Side-chain replacements in a minibinder against a GIY-YIG domain-containing protein

The target is a GIY-YIG domain-containing protein.

Target sequence: MSSANDQHNYTYILRCADGTFYCGWTNDLEKRLAAHNAGTASKYTAPRRPVELVYTEHFATKQEAMSREYRIKQLSRQQKIELIDRGKA

Starting binder sequence: NLEIRGNDDPADVAELRALRRRKRRVQRVLGRYFRRLMPLFPHGEHRVLRRQFDETIEKFKDVAHKLARVNDAIERVEARMRRRRANQ

Modelled complex:
């Protein structure tokens, strides 16, 4: 059985109702999205519901997903839009 | 990043420069918390490291919210500057 750190690790971007973006990481995208829309996942997204998943990236380790989240959080809004658009292609 | 020009509105330039300075400060703080987090992802979970992880991740999230707001403010100022250049 593989270690929990090596199963499924995602970095994701949500579009919030006010048009802002939220970036996070998780091992379960469906559960995390549901928690955000239930208002129990983040102080940032709770008042900005509903949120929509607009970008995902999969990694082998938590460290990789967290590292990617860190880099994405430093991007400008325009750079995030460009990243999201490339992910749709 | 939008390049500042000599004939840009001085109030816009001042605001943009202040926001870019604030962005750099916030990014340094975010990097500090990020570097504290990475050693706290050991294989397996330790009870002492879990408390430190939870504390550090909350501070990281708070600073990340601040960075997002600063980036939004920068984009608004840059958009205003572009509109003014187009209307000259």
């Amino acid at each position: 059985m593989s270690s929990a750190n090596d199963q499924h690790n995602y970095t994701y971007i949500l579009r919030c109702a006010d048009g802002t973006f939220y970036c996070g990481w998780t091992n379960d995208l469906e559960k995390r999205l549901a928690a955000h829309n239930a208002g129990t996942a983040s102080k940032y997204t709770a008042p900005r519901r509903p949120v929509e998943l607009v970008y995902t990236e999969h990694f082998a380790t938590k460290q990789e997903a967290m590292s990617r989240e860190y880099r994405i959080k430093q991007l400008s809004r325009q750079q995030k839009i460009e990243l999201i658009d490339r992910g749709k292609a | 990043n939008l390049e500042i020009r000599g004939n840009d509105d001085p109030a816009d330039v001042a605001e943009l420069r202040a926001l870019r300075r604030r962005k750099r400060r916030v990014q340094r703080v975010l990097g500090r918390y990020f570097r504290r987090l990475m050693p706290l992802f050991p294989h397996g979970e330790h009870r002492v490291l879990r408390r430190q992880f939870d504390e550090t991740i909350e501070k990281f999230k708070d600073v990340a919210h601040k960075l997002a707001r600063v980036n939004d403010a920068i984009e608004r100022v840059e958009a205003r500057m572009r509109r003014r250049r187009a209307n000259q």

All the structures and binding effects described here are predicted by computation, and none has been measured.

Q: How would you characterise the binding outcome of F60M, in the binder's second helix?

A: Predicted binding is impaired. A flat aromatic ring gives way to a flexible, sulfur-containing chain, which may offer a poorer packing surface. Neither design can be placed on the target with confidence, so no particular contact explains the loss. The starting design remains the baseline, the best design so far and the one on which the next round builds.

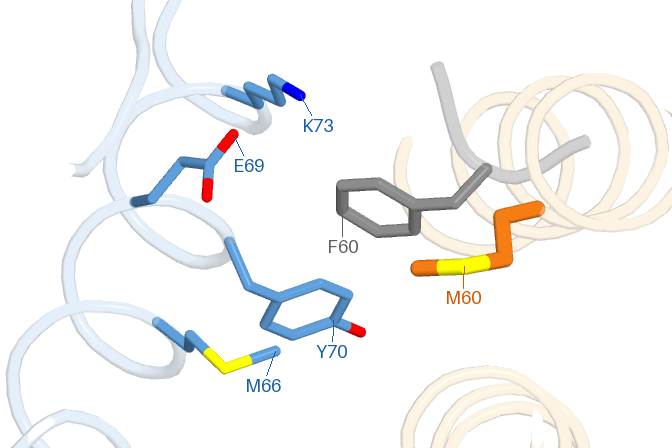
F60M beside target M66, E69, Y70 and K73, with the old side chain in gray, the new one in orange and the target's residues in blue. Each close-up shows one of several predicted models, with close polar atoms joined by dashes; the discussion ignores those that don't recur across predictions.

Q: Does the L37M variant, altered in the binder's first helix, represent an improvement in binding?

A: No, predicted binding is about the same. Leucine and methionine are hydrophobic and similar in size, so the chemical change is modest. The binder's position on the target stays uncertain, and the baseline keeps L37.

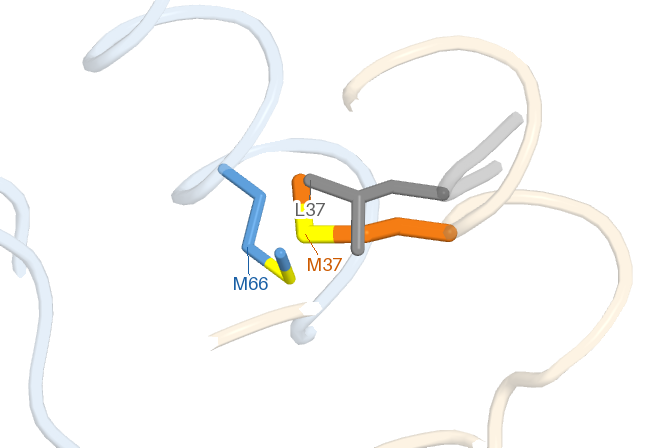
L37M beside target M66.

Q: Does L30P, also in the first helix, improve complementarity with the target?

A: No, modelled binding worsens. Proline lacks the backbone amide hydrogen that a helix uses for hydrogen bonding, so it may distort this one. That is an inference from general chemistry, since there is no dependable interface to inspect. The replacement is dropped.

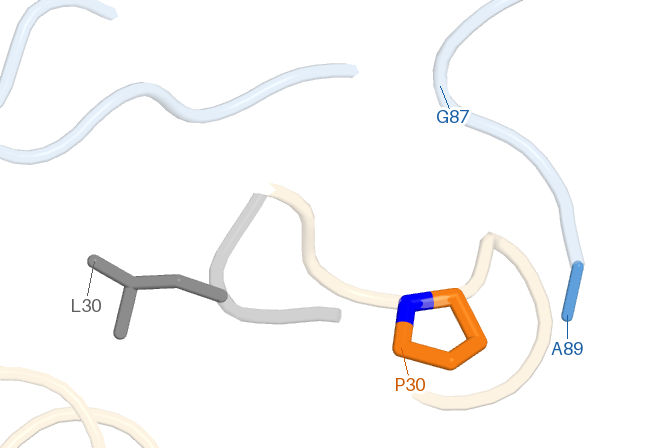
L30P with target G87 and A89, the old binder superimposed on the new pose.

Q: In your view, is G31A+F41S, a pair in the first helix, a gain or a loss for binding?

A: Seemingly a loss, going by the prediction. Alanine usually suits a helix better than glycine, while serine in place of phenylalanine removes a large hydrophobic surface. With both made together and no reliable contacts, neither can be singled out. The baseline stands.

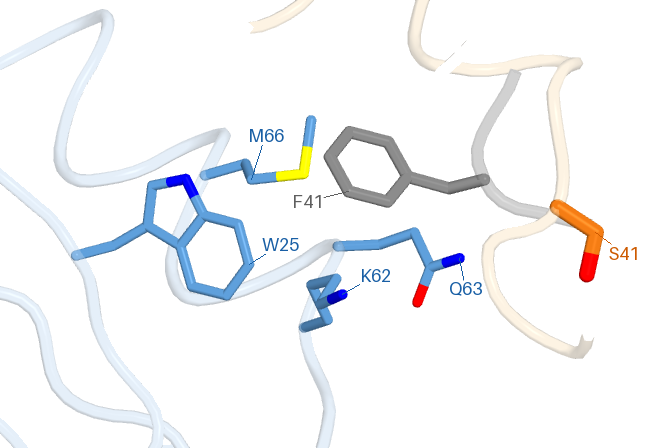
F41S with target W25, K62, Q63 and M66.

Q: What is the binding outcome of A14R+M38I, again in the first helix?

A: Computed binding is impaired. Arginine adds positive charge to an already arginine-rich helix, and isoleucine puts a branch near the backbone where methionine is slender. Either might matter, but the complex is too uncertain to say. Neither is carried forward.

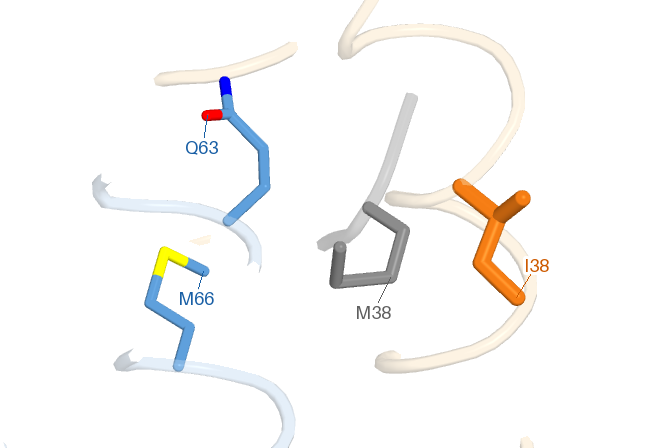
M38I beside target Q63 and M66.

Q: Does L67E+E75D, in the second helix, represent an improvement?

A: No, it is a predicted regression. A hydrophobic leucine becomes an acid, and a glutamate shortens to aspartate, which is generally less comfortable in a helix. There is no trustworthy placement to tell these effects apart, and the baseline is unchanged.

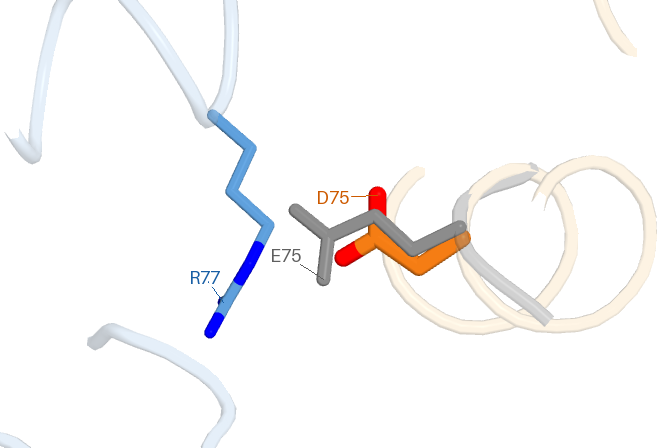
E75D with target R77, the old binder superimposed on the new pose.

Q: Does G31I+F41T give the first helix a better fit to the target?

A: No, binding is expected to worsen. Both new side chains branch close to the backbone, and threonine takes the place of an aromatic ring. This is the same pair of positions as in G31A+F41S, and again there are no firm contacts to explain the result. The starting design is still the baseline.

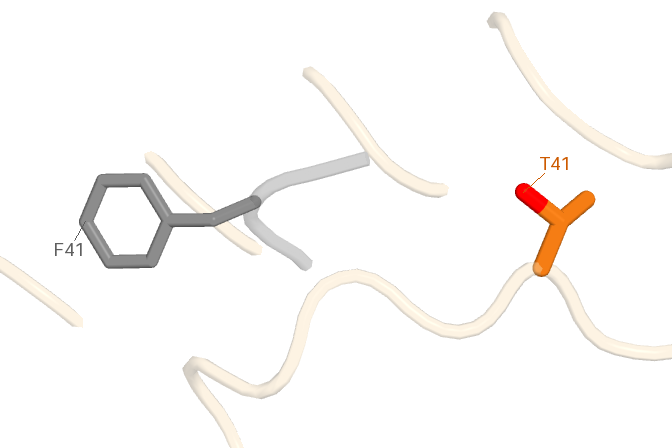
F41T, the old binder superimposed on the new pose, with no target residue near enough to draw.

Q: Would you call I57Y, in the second helix, a gain or a loss?

A: A large predicted gain. The binder now takes up a well-defined position on the target. Its Y57 rests against target W25, M66 and E69 and forms a hydrogen bond with E69. Tyrosine plausibly suits this mixed patch because it offers a broad ring to the tryptophan and methionine and a hydroxyl to the acid, neither of which isoleucine can supply. The I57Y variant becomes the baseline.

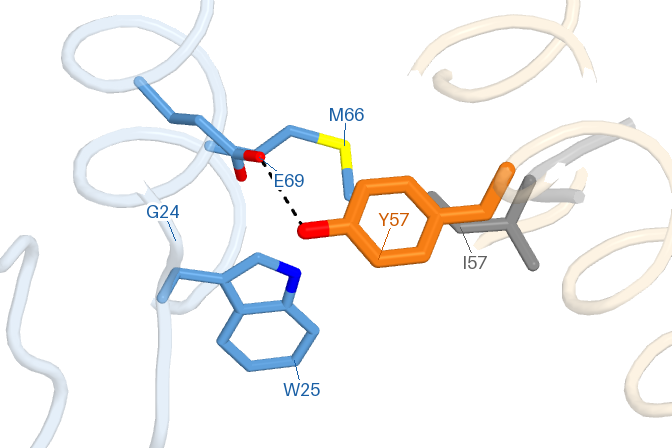
I57Y with target G24, W25, M66 and E69.

Q: How would you characterise L30V+L67D, with a replacement in each helix?

A: Predicted binding is severely impaired. In the baseline, binder L30 lies against target Y70 and binder L67 against target Q74, whereas the variant can no longer be placed reliably. Valine shortens one side chain, and aspartate both shortens and charges the other. Lost packing or less stable helices could be responsible, though the shares cannot be separated. Both leucines stay.

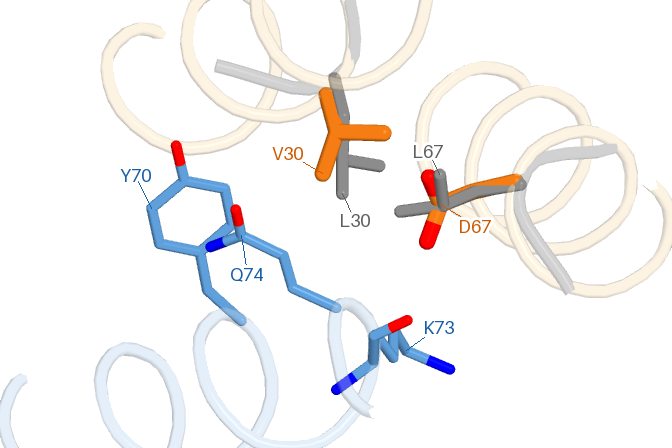
L30V+L67D with target Y70, K73 and Q74, the variant superimposed on the earlier design's pose.

Q: Is A14R+F41S, in the first helix, an improvement on the baseline?

A: No, computed binding is neither better nor worse. Binder position 14 has no lasting contact with the target as either alanine or arginine. Binder F41 lies against target W25, K62, Q63 and M66, while serine only grazes K62. Binder Y57 also loses its contact with target M66, but the backbone of binder L40 gains a hydrogen bond to target K62, which may partly compensate. The pair is not kept.

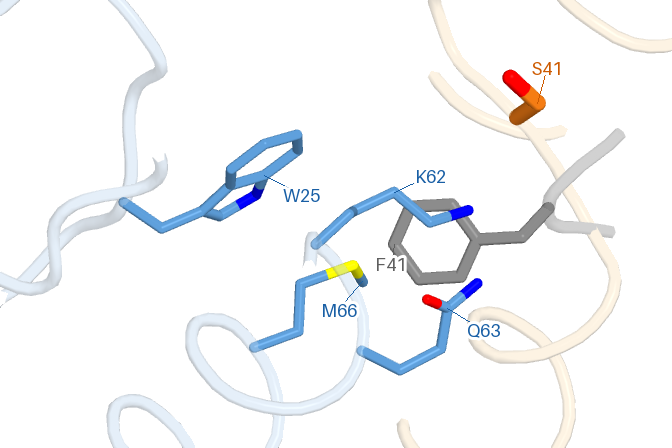
F41S beside target W25, K62, Q63 and M66.

Q: Does L30P+M38I improve complementarity along the first helix?

A: No, modelled binding worsens sharply. Binder L30 and M38 meet target Y70 and Q63, respectively, and with both replaced the binder has no settled position. Proline is a reasonable suspect, since L30P alone also sets back the starting design, but M38I is not tested alone and may contribute. The baseline holds.

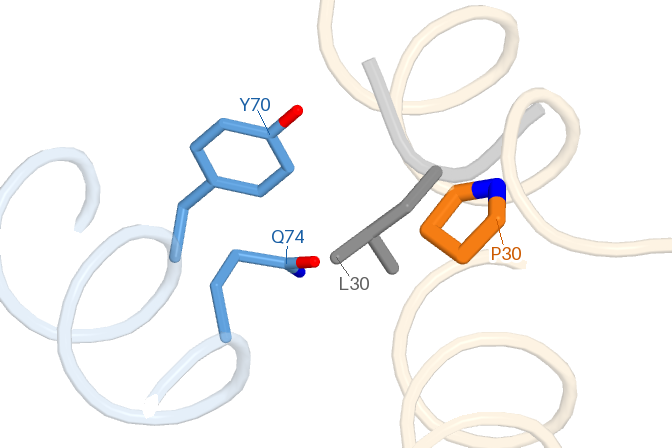
L30P beside target Y70 and Q74.

Q: Would you kindly tell me whether Y57L, in the second helix, is a gain or a loss?

A: A large loss, by the prediction. Leucine merely brushes target M66, giving up the tyrosine's packing against target W25 and E69 and its hydrogen bond to E69. Farther along the helix, binder N71 loses a hydrogen bond to the backbone of target Q74 and its contact with target S76, and binder E75 loses its hydrogen bond to S76. With isoleucine and leucine both faring poorly here, hydrophobicity alone appears insufficient. Y57 is retained.

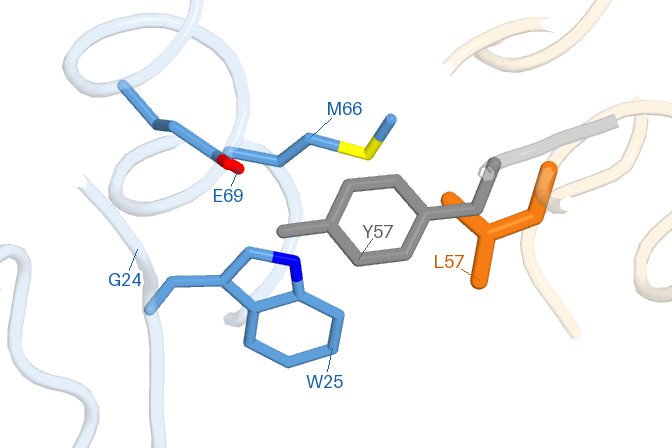
Y57L with target G24, W25, M66 and E69.

Q: What is the binding outcome of F41S on its own?

A: Predicted binding is essentially unchanged. The ring's contacts with target W25, K62, Q63 and M66 again shrink to a light touch on K62, and binder Y57 again parts from target M66. This time binder P42 settles against target W25, perhaps covering some of the vacated surface. A side chain can apparently touch a broad area and still be dispensable. The baseline keeps F41.

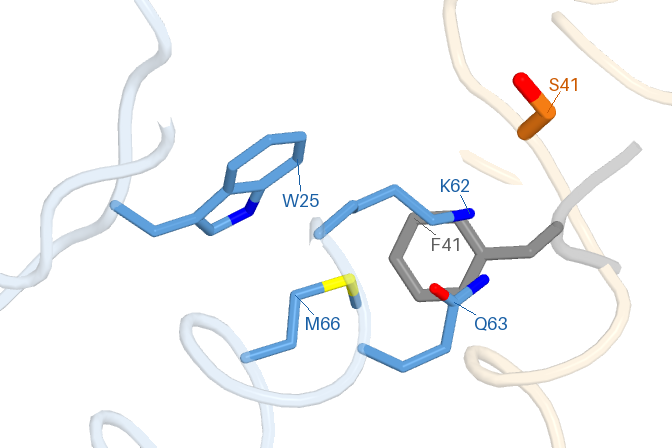
F41S with target W25, K62, Q63 and M66 around it.

Q: Does G44L+K61Q, in the connecting loop and the second helix, represent an improvement?

A: Yes, a predicted improvement. Binder K61 only skims target Y22 and K73. Q61 packs against target Y22 and forms hydrogen bonds with target Y22, E69, K73 and the backbone of C23. A neutral amide can both donate and accept hydrogen bonds, and it presumably avoids the repulsion between neighbouring lysines. Elsewhere, binder N71 and E75 lose hydrogen bonds to the target backbone at Q74 and Q78, respectively. Binder position 44 makes no consistent contact before or after, so the visible gains lie at Q61, but neither replacement is tested alone. Both join I57Y in the baseline.

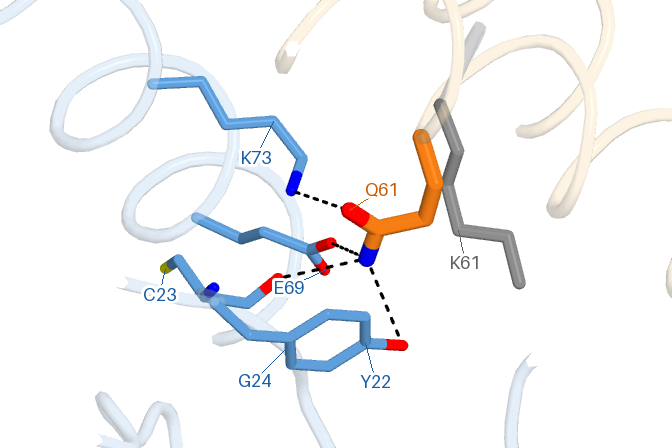
K61Q with target Y22, C23, G24, E69 and K73.

Q: Does E75H, farther along the second helix, improve complementarity?

A: No, computed binding stays about level. Binder E75 forms a hydrogen bond with target S76, whereas histidine finds no lasting partner. Binder F60 meanwhile gains a contact with target E69. Either the lost bond is worth little or the new packing offsets it. The baseline keeps E75.

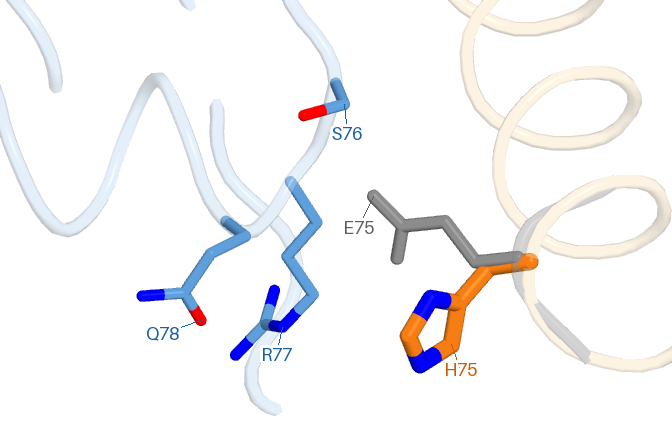
E75H beside target S76, R77 and Q78.

Q: In your view, is L37Y, in the first helix, a gain or a loss?

A: Seemingly a loss, as modelled. Tyrosine keeps the leucine's contact with target M66 and adds a hydrogen bond to target E69, and binder M38 now reaches M66 too. However, binder F53 loses its packing against target W25, and binder Y57 against target M66. The larger ring may crowd its neighbours, which would fit the tolerance of slimmer methionine in the starting design. An added hydrogen bond need not be a net gain, and L37 stays.

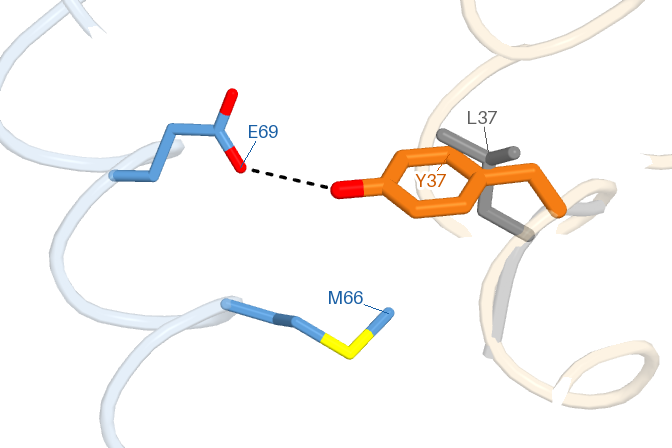
L37Y beside target M66 and E69.

The best design overall is G44L+I57Y+K61Q. It has a confidently modelled interface and is predicted to bind far better than the starting design.

Its sequence: NLEIRGNDDPADVAELRALRRRKRRVQRVLGRYFRRLMPLFPHLEHRVLRRQFDETYEKFQDVAHKLARVNDAIERVEARMRRRRANQ

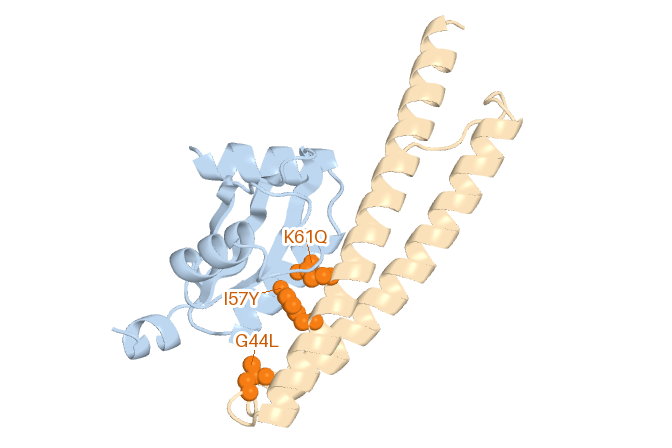
The whole final complex, with the target in pale blue, the binder in pale orange and the side chains that differ from the start as orange spheres.

Against this target, the predictions favor above all a tyrosine at binder position 57, with its ring against target W25 and M66 and a hydrogen bond to target E69. They also favor glutamine at 61, tested together with leucine at 44, where the amide meets target Y22, C23, E69 and K73.

Around these, the favored design lays hydrophobic side chains across target W25, M66 and Y70, using binder L30, F34, L37, F53 and F60. Binder Q27 forms a hydrogen bond with target Q74, binder D62 makes a salt bridge with target K43, and binder H65 lies against target Y22 and Y44, though no round tests these contacts. Binder positions 41 and 75 appear more forgiving, accepting serine and histidine, respectively, in designs that carry Y57.

The predictions disfavor leucine or isoleucine at binder position 57, proline at 30, tyrosine at 37 and, in the starting design, methionine at 60. An acid at 67 and isoleucine at 38 also call for caution, although each appears only alongside another replacement.